A nanobody against a bacterial transcriptional activator domain protein

The target was a bacterial transcriptional activator domain-containing protein from Acidobacteriota, and the sequence used may be just one domain of it.

Target sequence: MVAAILRQVVGRESESQADNALVSAFRSQIVRALGEGRWRFADHFCDKLLAEEPRNLEAWLLKGHLAWRHFHDTQAALNCFQRVVILGGFESSNEYVARARNSLAQLLEQLS

The binder was a nanobody (VHH) of 112 residues, with the starting sequence: EVQLVESGGGLVQAGGSLRLSCVASGITFKRGIMAWYRQPPGNERDWVATIDDVVTSYADSVKGRFTVSRDNAKNTLYLQMNSLEPEDTATYYCWDFMDDIWGQGTLVTVSS

Predicted structure:
């Protein structure tokens, strides 16, 4: 709804500005939900963000941590962390990839 | 391992201002999600504000009076508190979502 309205108002040449505004709105909902401890809402808005930015490493990493620590869904957590590593490259120096590698290692050790 | 240390608390009269700091040590994400919480005497911990690299979000009770900010070069999270009220009296804690760690807290007392 917000995205459609913004795109109608802003026009074609400004679509990147409308997309940035939509992504910023979803990020705002995520950070508020995390602050309030509304873990399912945070996960929901991560999904909305990922619909707009499917390669967003932070959103995948957040979903992994939510699944692991709050939903206690080990398989979902593994899938999310693996997605970060796949999208970002295993040998990458990217901070999100490094965190995902560490979280994968910890989670796999926990399962052994 | 990341450790968080809050400072800047103290006694202040209603209407006054304080700036809290939370210094992170160890390896931290420069773009990570961090938050401020507060625990009024005899009450549960309440969310105050959350920041990531792009957005901020605030509890309704502090909007317009409090500002969260971050200086990544100093690994420091700030909370600027203006127009303080006696109801703002609490121990203030910083929180790092990705590592799920808390600081020790800093006491703010607002006298009428």
């Amino acid at each position: 709804m917000v995205a459609a309205i913004l795109r109608q108002v802003v026009g074609r040449e400004s679509e990147s500005q409308a997309d940035n505004a939509l992504v910023s709105a979803f990020r705002s909902q995520i950070v508020r939900a995390l602050g309030e401890g509304r873990w399912r809402f945070a996960d929901h808005f991560c999904d909305k963000l990922l619909a707009e930015e499917p390669r967003n490493l932070e959103a995948w990493l957040l979903k992994g941590h939510l699944a692991w620590r709050h939903f206690h869904d080990t398989q979902a957590a593994l899938n999310c962390f693996q997605r970060v590593v796949i999208l970002g490259g295993f040998e990458s120096s990217n901070e999100y990839v490094a965190r995902a590698r560490n979280s994968l290692a910890q989670l796999l050790e926990q399962l052994s | 391992e990341v450790q968080l240390v809050e400072s800047g608390g103290g006694l202040v009269q209603a209407g006054g201002s304080l700036r809290l700091s939370c210094v992170a040590s160890g390896i931290t994400f420069k773009r990570g999600i961090m938050a401020w919480y507060r625990q009024p005497p005899g009450n549960e911990r309440d969310w105050v504000a959350t920041i990531d690299d792009v957005v901020t979000s605030y509890a309704d009770s502090v909007k317009g009076r409090f500002t969260v900010s971050r200086d990544n070069a100093k690994n420091t999270l700030y909370l600027q508190m203006n127009s303080l009220e006696p109801e703002d009296t609490a121990t203030y804690y910083c929180w790092d979502f990705m590592d799920d760690i808390w600081g020790q807290g800093t006491l703010v007392t607002v006298s009428s």

The site lay on the target's helices, running from Arg27 to Trp39 and from Glu58 to His70, and taking in Glu95, Tyr96 and Arg99. Residues are numbered sequentially along each chain, not by an antibody scheme. All structures were predicted, and every effect on binding was computed from them rather than measured. Each step was made on the best design so far and compared with it.

Step 1. Threonine in place of Val54, aspartate in place of Tyr58 and tyrosine in place of Phe97 left computed binding about the same. In CDR2, Thr54 gave up the valine's contact with target Arg27, while Asp58 kept a backbone hydrogen bond to target Arg32, which needs no particular side chain. In CDR3, Tyr97 still lay against target Leu34, Leu62 and His65, but leaned on Arg69 instead of Leu66. The starting design was kept.

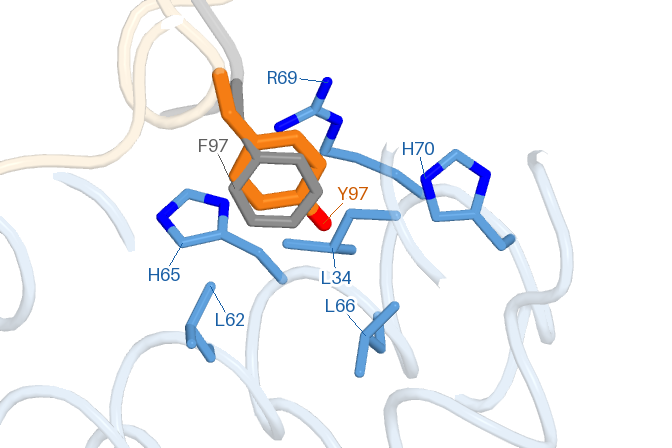
Tyrosine in place of Phe97 near target Leu34, Leu62, His65 and Leu66, with the old side chain gray, the new one orange and target residues blue, as in all close-ups. Throughout, dashed lines are the polar contacts of just the one model drawn; a bond that most other predictions lack is treated as absent in the text.

Step 2. With valine in place of Ile33 and glutamate in place of Ser57, the design was predicted to bind better. Ser57 in CDR2 had only rested against target Arg32. The longer, negatively charged glutamate formed a salt bridge with it, hydrogen-bonded to target Ser28 and lay along Val31, although the binder's Asp60 lost its own bridge to that arginine. Val33 in CDR1 kept target Leu34 but no longer reached Leu62. The glutamate seemed the likelier source of the gain, though neither mutation was tried alone. Both were carried forward.

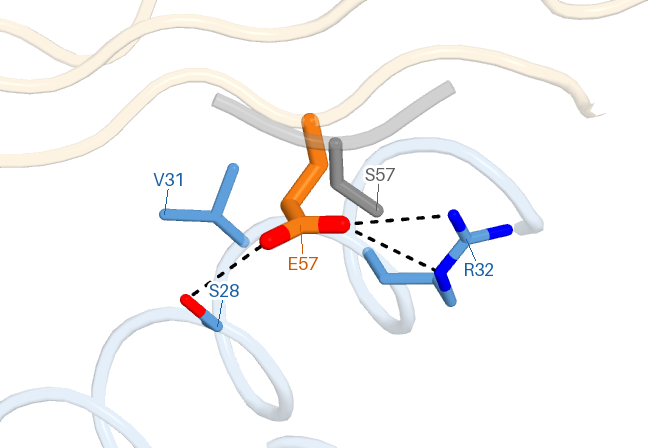
Glutamate in place of Ser57, with target Ser28, Val31 and Arg32.

Step 3. Glutamate in place of Asp100, in CDR3, raised predicted affinity. The aspartate, salt-bridged to target Arg69 at the start, by now only grazed it. Glutamate carries the same charge one carbon further out, and it hydrogen-bonded to target His65 and His70, which suggested that reach mattered here. The binder's Phe29 also gained contact with target Leu61, Glu95 and Tyr96, so part of the benefit may have been indirect. Glu100 was kept.

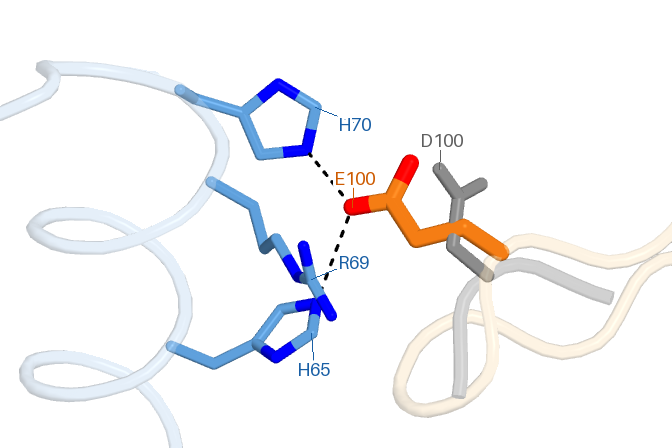
Glutamate in place of Asp100, with target His65, Arg69 and His70.

Step 4. Phenylalanine in place of Met98 made no clear difference to computed binding. Methionine in this CDR3 position had lain against target Leu61, His65 and Arg99. The ring kept those contacts and added Leu62, but the backbone hydrogen bond to Arg99 disappeared. Either large hydrophobic residue apparently served, and Met98 stayed.

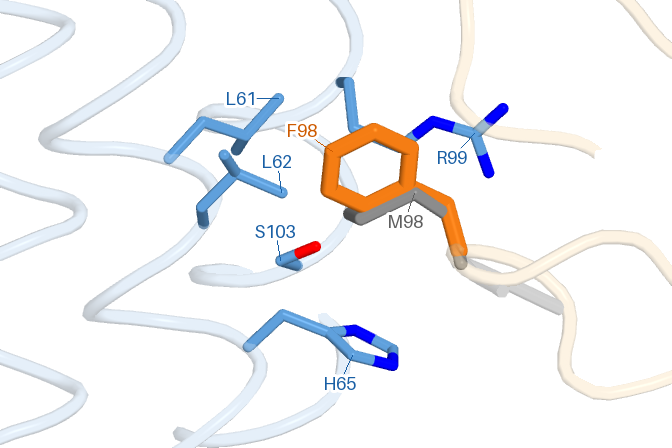
Phenylalanine in place of Met98, with target Leu61, Leu62, His65 and Arg99.

Step 5. Tyrosine in place of Phe97, this time alone, was predicted to destabilize the complex. Phenylalanine had nestled among target Leu34, Trp39, Leu62, His65 and Leu66, with a backbone hydrogen bond to His65. Tyrosine retained only Leu34. Its hydroxyl probably fitted poorly in this largely nonpolar pocket, although the neutral result of step 1 suggested that the cost depended on the surrounding binder residues. Phe97 was retained.

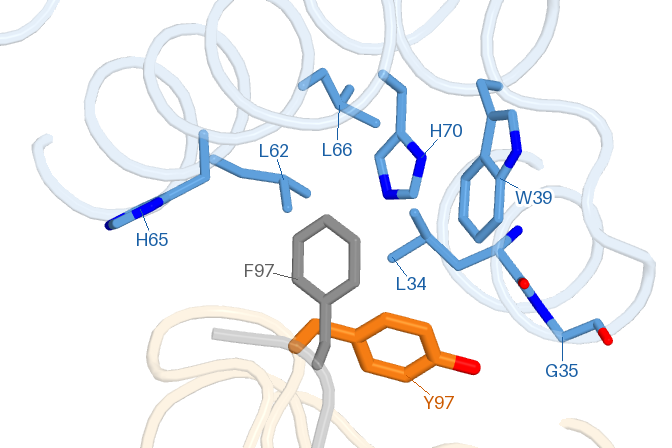
Tyrosine in place of Phe97, with target Leu34, Trp39, Leu62, His65 and Leu66.

Step 6. Predicted affinity held level with glycine in place of Arg31 in CDR1. The arginine had touched target Glu95 and bonded to it through the backbone, whereas glycine made a backbone hydrogen bond to target Arg99. The binder's Phe29 lost contact with target Leu61, Glu95 and Tyr96, but new backbone bonds from binder Thr28 and Met98 may have compensated. The mutation was not adopted.

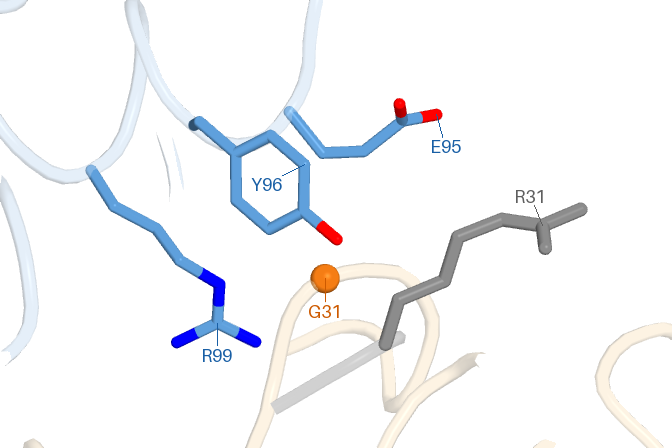
Glycine in place of Arg31, with target Glu95, Tyr96 and Arg99.

Step 7. Aspartate in place of Lys30, leucine in place of Asp52 and phenylalanine in place of Met98 gave a predicted gain. Asp52 in CDR2 had formed a salt bridge with target Arg27 but sat close to the like charge of target Glu58. Leucine lay against both Val31 and Glu58, and the binder's Asp53 took over the bridge, though it too was near Glu58. Asp30 kept the backbone bond to target Glu95 despite their matching charges, and Phe98 covered target Leu61, Leu62 and His65. Since Phe98 alone had been neutral, the change at position 52 was a plausible but unproven cause. All three were carried forward.

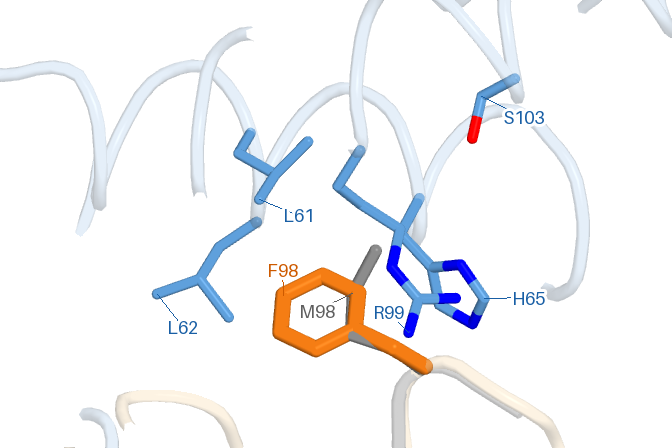
Phenylalanine in place of Met98, with target Leu61, Leu62, His65 and Arg99.

Step 8. With glutamate in place of Asp30, glutamine in place of Arg31 and isoleucine in place of Leu52, computed binding went down sharply. Glu30 lost the backbone bond to target Glu95 while staying near its charge, and the binder's Phe29 came away from target Leu61, Glu95 and Tyr96. Gln31 and Ile52 kept their predecessors' partners. CDR1 may have been displaced, but a similar Phe29 loss had been tolerated in step 6, so the contacts did not fully explain the drop. The mutations were discarded.

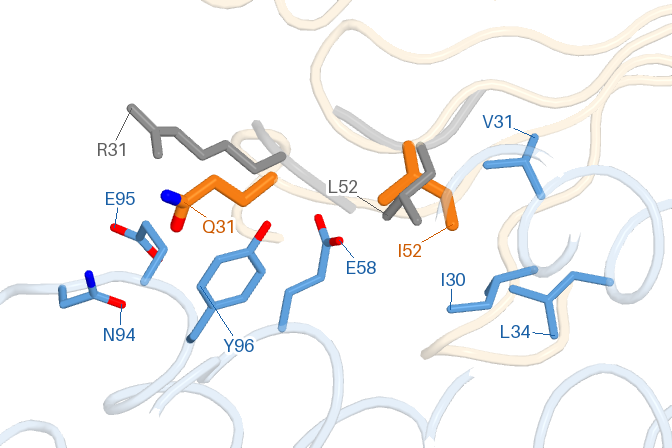
Isoleucine in place of Leu52 and glutamine in place of Arg31, with target Val31, Glu58 and Tyr96.

Step 9. Alanine in place of Asp30, threonine in place of Glu57 and threonine in place of Phe97 brought a large predicted loss. The binder could no longer be placed reliably, so no new contacts could be read. Threonine could neither supply the charge that had paired with target Arg32 nor be expected to fill the pocket around target Leu34 and Trp39, but the blame could not be divided. None was kept.

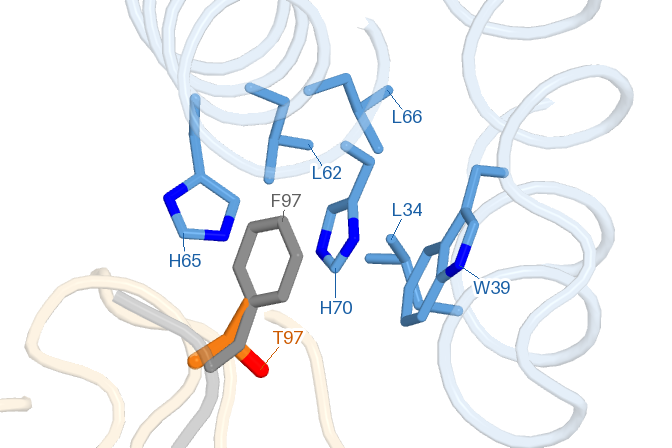
Threonine in place of Phe97, with target Leu34, Trp39, Leu62, His65 and Leu66.

Step 10. Serine in place of Phe29 and serine in place of Glu100 lowered predicted affinity. The CDR1 phenylalanine had spanned target Leu61, Glu95, Tyr96 and Arg99, while serine only brushed Glu95 and Arg99. Ser100 lost the hydrogen bonds to target His65 and His70. Both serines were probably too short for these surfaces, and the best design so far stood.

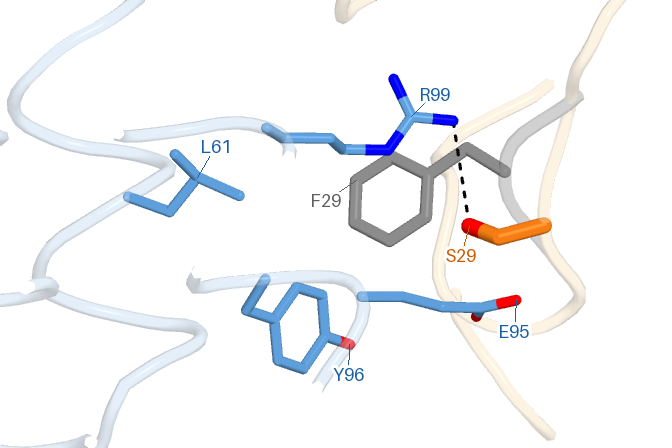
Serine in place of Phe29, with target Leu61, Glu95, Tyr96 and Arg99.

Step 11. A design with phenylalanine in place of Arg31, tyrosine in place of Phe97 and valine in place of Phe98 was predicted to bind far worse. Tyr97 hydrogen-bonded to the backbone of target Leu34 and Gly35 but left Leu62, His65 and Leu66. The small Val98 hardly reached target His65, and Phe31 lost target Tyr96. The new polar bonds apparently could not make up for so much lost hydrophobic contact. The set was dropped.

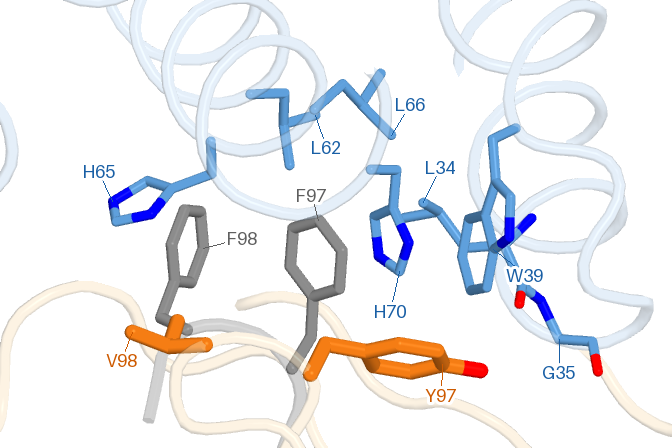
Tyrosine in place of Phe97 and valine in place of Phe98, with target Leu34, Gly35, Leu62 and His65.

Step 12. Tyrosine in place of Phe29, together with tyrosine in place of Trp95, gave a predicted loss. Tyr29 kept target Glu95 and Arg99 but not Leu61 or Tyr96. In CDR3, the binder's Trp95 had rested against target Trp39, and the smaller tyrosine found no lasting partner. The binder's Phe97 also slipped from target Leu62 and His65. Aromatic character alone seemed insufficient for at least one of these positions, and neither mutation was kept.

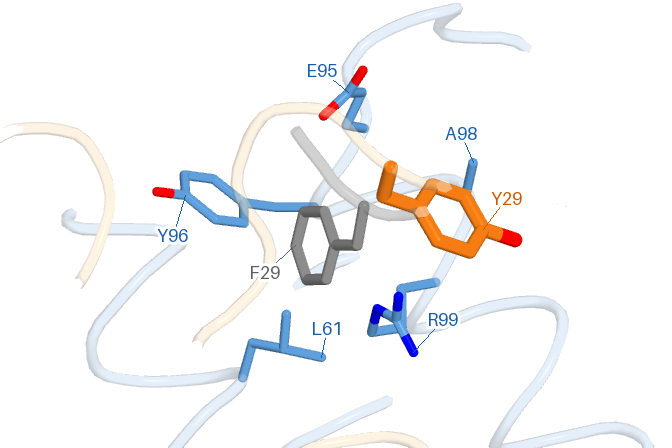
Tyrosine in place of Phe29, with target Leu61, Glu95, Tyr96 and Arg99.

Step 13. Glutamate in place of Thr50, histidine in place of Leu52 and tyrosine in place of Glu100 made predicted affinity fall steeply. No trustworthy model of the complex emerged. Thr50 and Leu52 in CDR2 had both touched target Val31, a nonpolar surface likely to suit charged or polar bulk poorly, and the carboxylate that had reached target His65 and His70 was gone. These remained untested explanations, and the design was set aside.

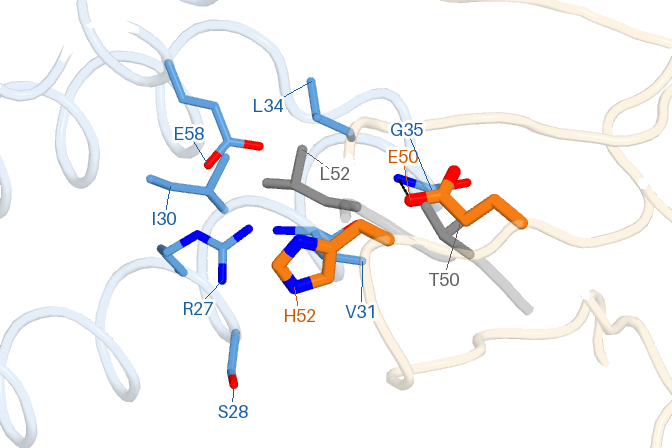
Histidine in place of Leu52 and glutamate in place of Thr50, with target Arg27, Val31, Leu34 and Glu58.

Step 14. Computed binding went down with leucine in place of Phe29 and threonine in place of Asp53. Leucine, though hydrophobic, held none of the ring's contacts around target Leu61 and Tyr96. Thr53 in CDR2 escaped the repulsion from target Glu58 and hydrogen-bonded to it and to Tyr96, but gave up the salt bridge with target Arg27. The lost contacts seemed to outweigh the new bonds, and both mutations were discarded.

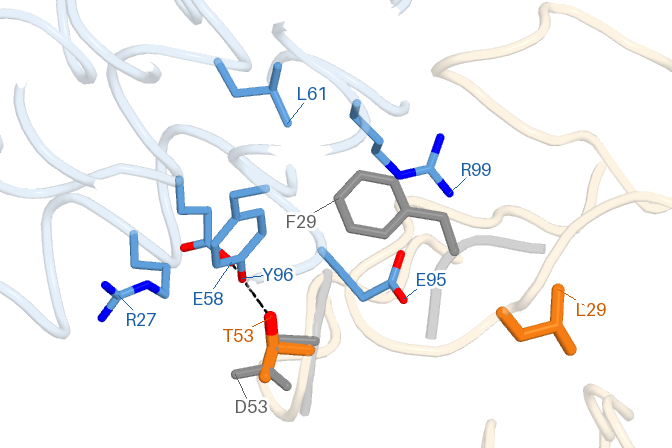
Leucine in place of Phe29 and threonine in place of Asp53, with target Arg27, Glu58, Leu61 and Tyr96.

Step 15. Alanine in place of Val55 left predicted affinity essentially unchanged. The CDR2 valine had lain against target Arg27 and Val31, which alanine only skimmed. That contact therefore appeared to contribute little. Val55 stayed.

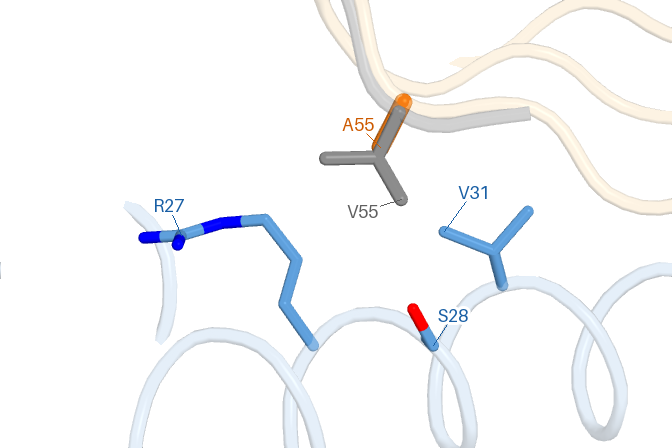
Alanine in place of Val55, with target Arg27, Ser28 and Val31.

Step 16. Histidine in place of Phe29, asparagine in place of Phe98 and glycine in place of Asp99 were together predicted to destabilize the complex. His29 kept only faint contact with target Arg99. Asn98 hydrogen-bonded to target His65 but left Leu61 and Leu62, and Gly99 gave up the CDR3 salt bridge to target Arg99. Polar side chains were probably poor substitutes for rings over the leucines, though the lost charge could also have mattered. None was adopted.

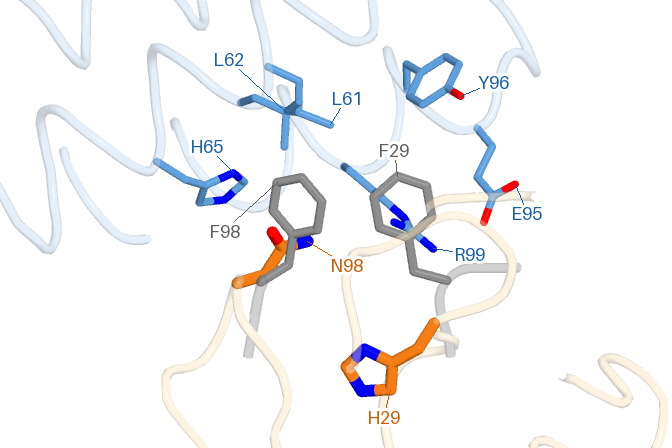
Asparagine in place of Phe98 and histidine in place of Phe29, with target Leu61, Leu62, His65 and Arg99.

Step 17. With asparagine in place of Asp30, computed binding stayed about level. The neutral amide kept the backbone hydrogen bond to target Glu95 and rested against it without a like charge. As this brought no clear benefit, the repulsion had probably cost little. Asp30 remained.

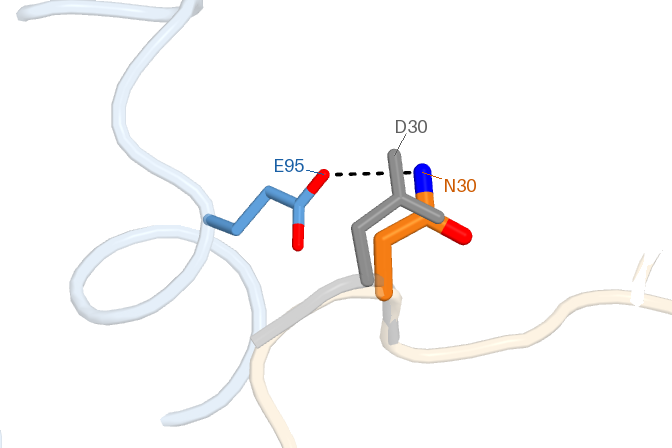
Asparagine in place of Asp30, with target Glu95.

Step 18. Leucine in place of Phe29, arginine in place of Asp30 and phenylalanine in place of Leu52 sent computed binding far down. Arg30 formed a salt bridge with target Glu95 instead of the backbone bond, and Phe52 extended to target Leu62. However, Leu29 again found no steady partner, binder Asp53 lost its bridge to target Arg27, and binder Val33 and Trp95 left target Leu34 and Trp39. The bulkier residues may have shifted the binder on the site. The mutations were not kept.

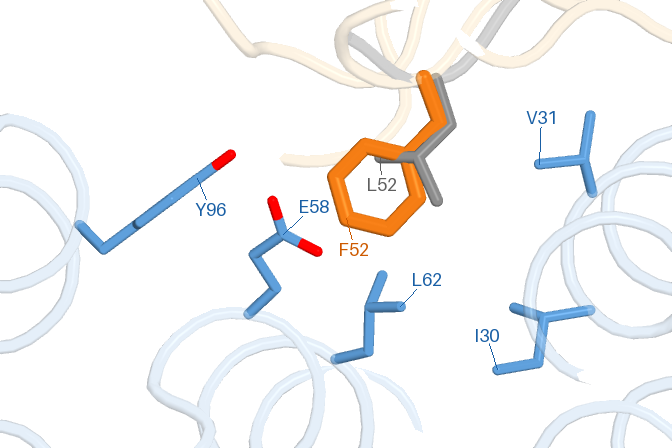
Phenylalanine in place of Leu52, with target Val31, Glu58 and Leu62.

The best design overall came from step 7, with Asp30, Val33, Leu52, Glu57, Phe98 and Glu100 as its changes from the start. It was predicted to bind far better than the starting design, and its interface was modelled with confidence.

Final sequence: EVQLVESGGGLVQAGGSLRLSCVASGITFDRGVMAWYRQPPGNERDWVATILDVVTEYADSVKGRFTVSRDNAKNTLYLQMNSLEPEDTATYYCWDFFDEIWGQGTLVTVSS

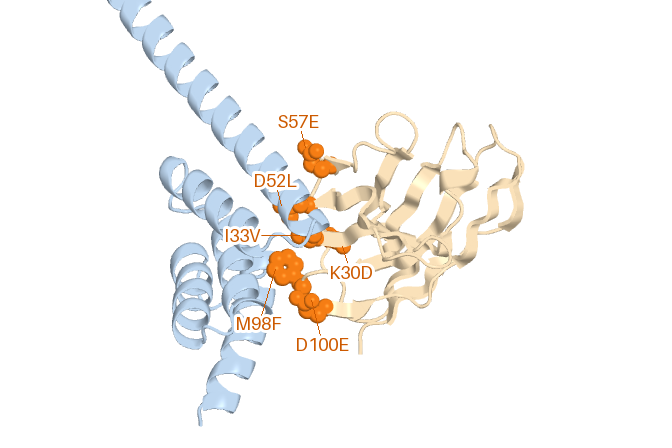
The whole final complex, with the target pale blue, the binder pale orange and the side chains that differ from the start as orange spheres.

The predictions favored a hydrophobic centre: phenylalanine at binder position 97, in the pocket of target Leu34, Trp39, Leu62, His65 and Leu66, and phenylalanine or methionine beside it at 98. They also favored keeping binder Phe29 over target Leu61 and Tyr96, and binder Trp95 against target Trp39, although those two were only ever changed alongside other mutations.

Around this centre, the favored designs placed acidic side chains against the target's arginines and histidines. Binder Glu57 met Arg32, Asp53 met Arg27, Asp99 met Arg99, and Glu100 reached His65 and His70, the only improvement traced to a single mutation. Leucine at binder position 52 covered target Val31, while positions 30, 31 and 55 each tolerated a single substitution. The predictions argued against tyrosine at 97 in the improved designs, against small or polar replacements for the contact rings, and against trading hydrophobic contact for an extra hydrogen bond or salt bridge.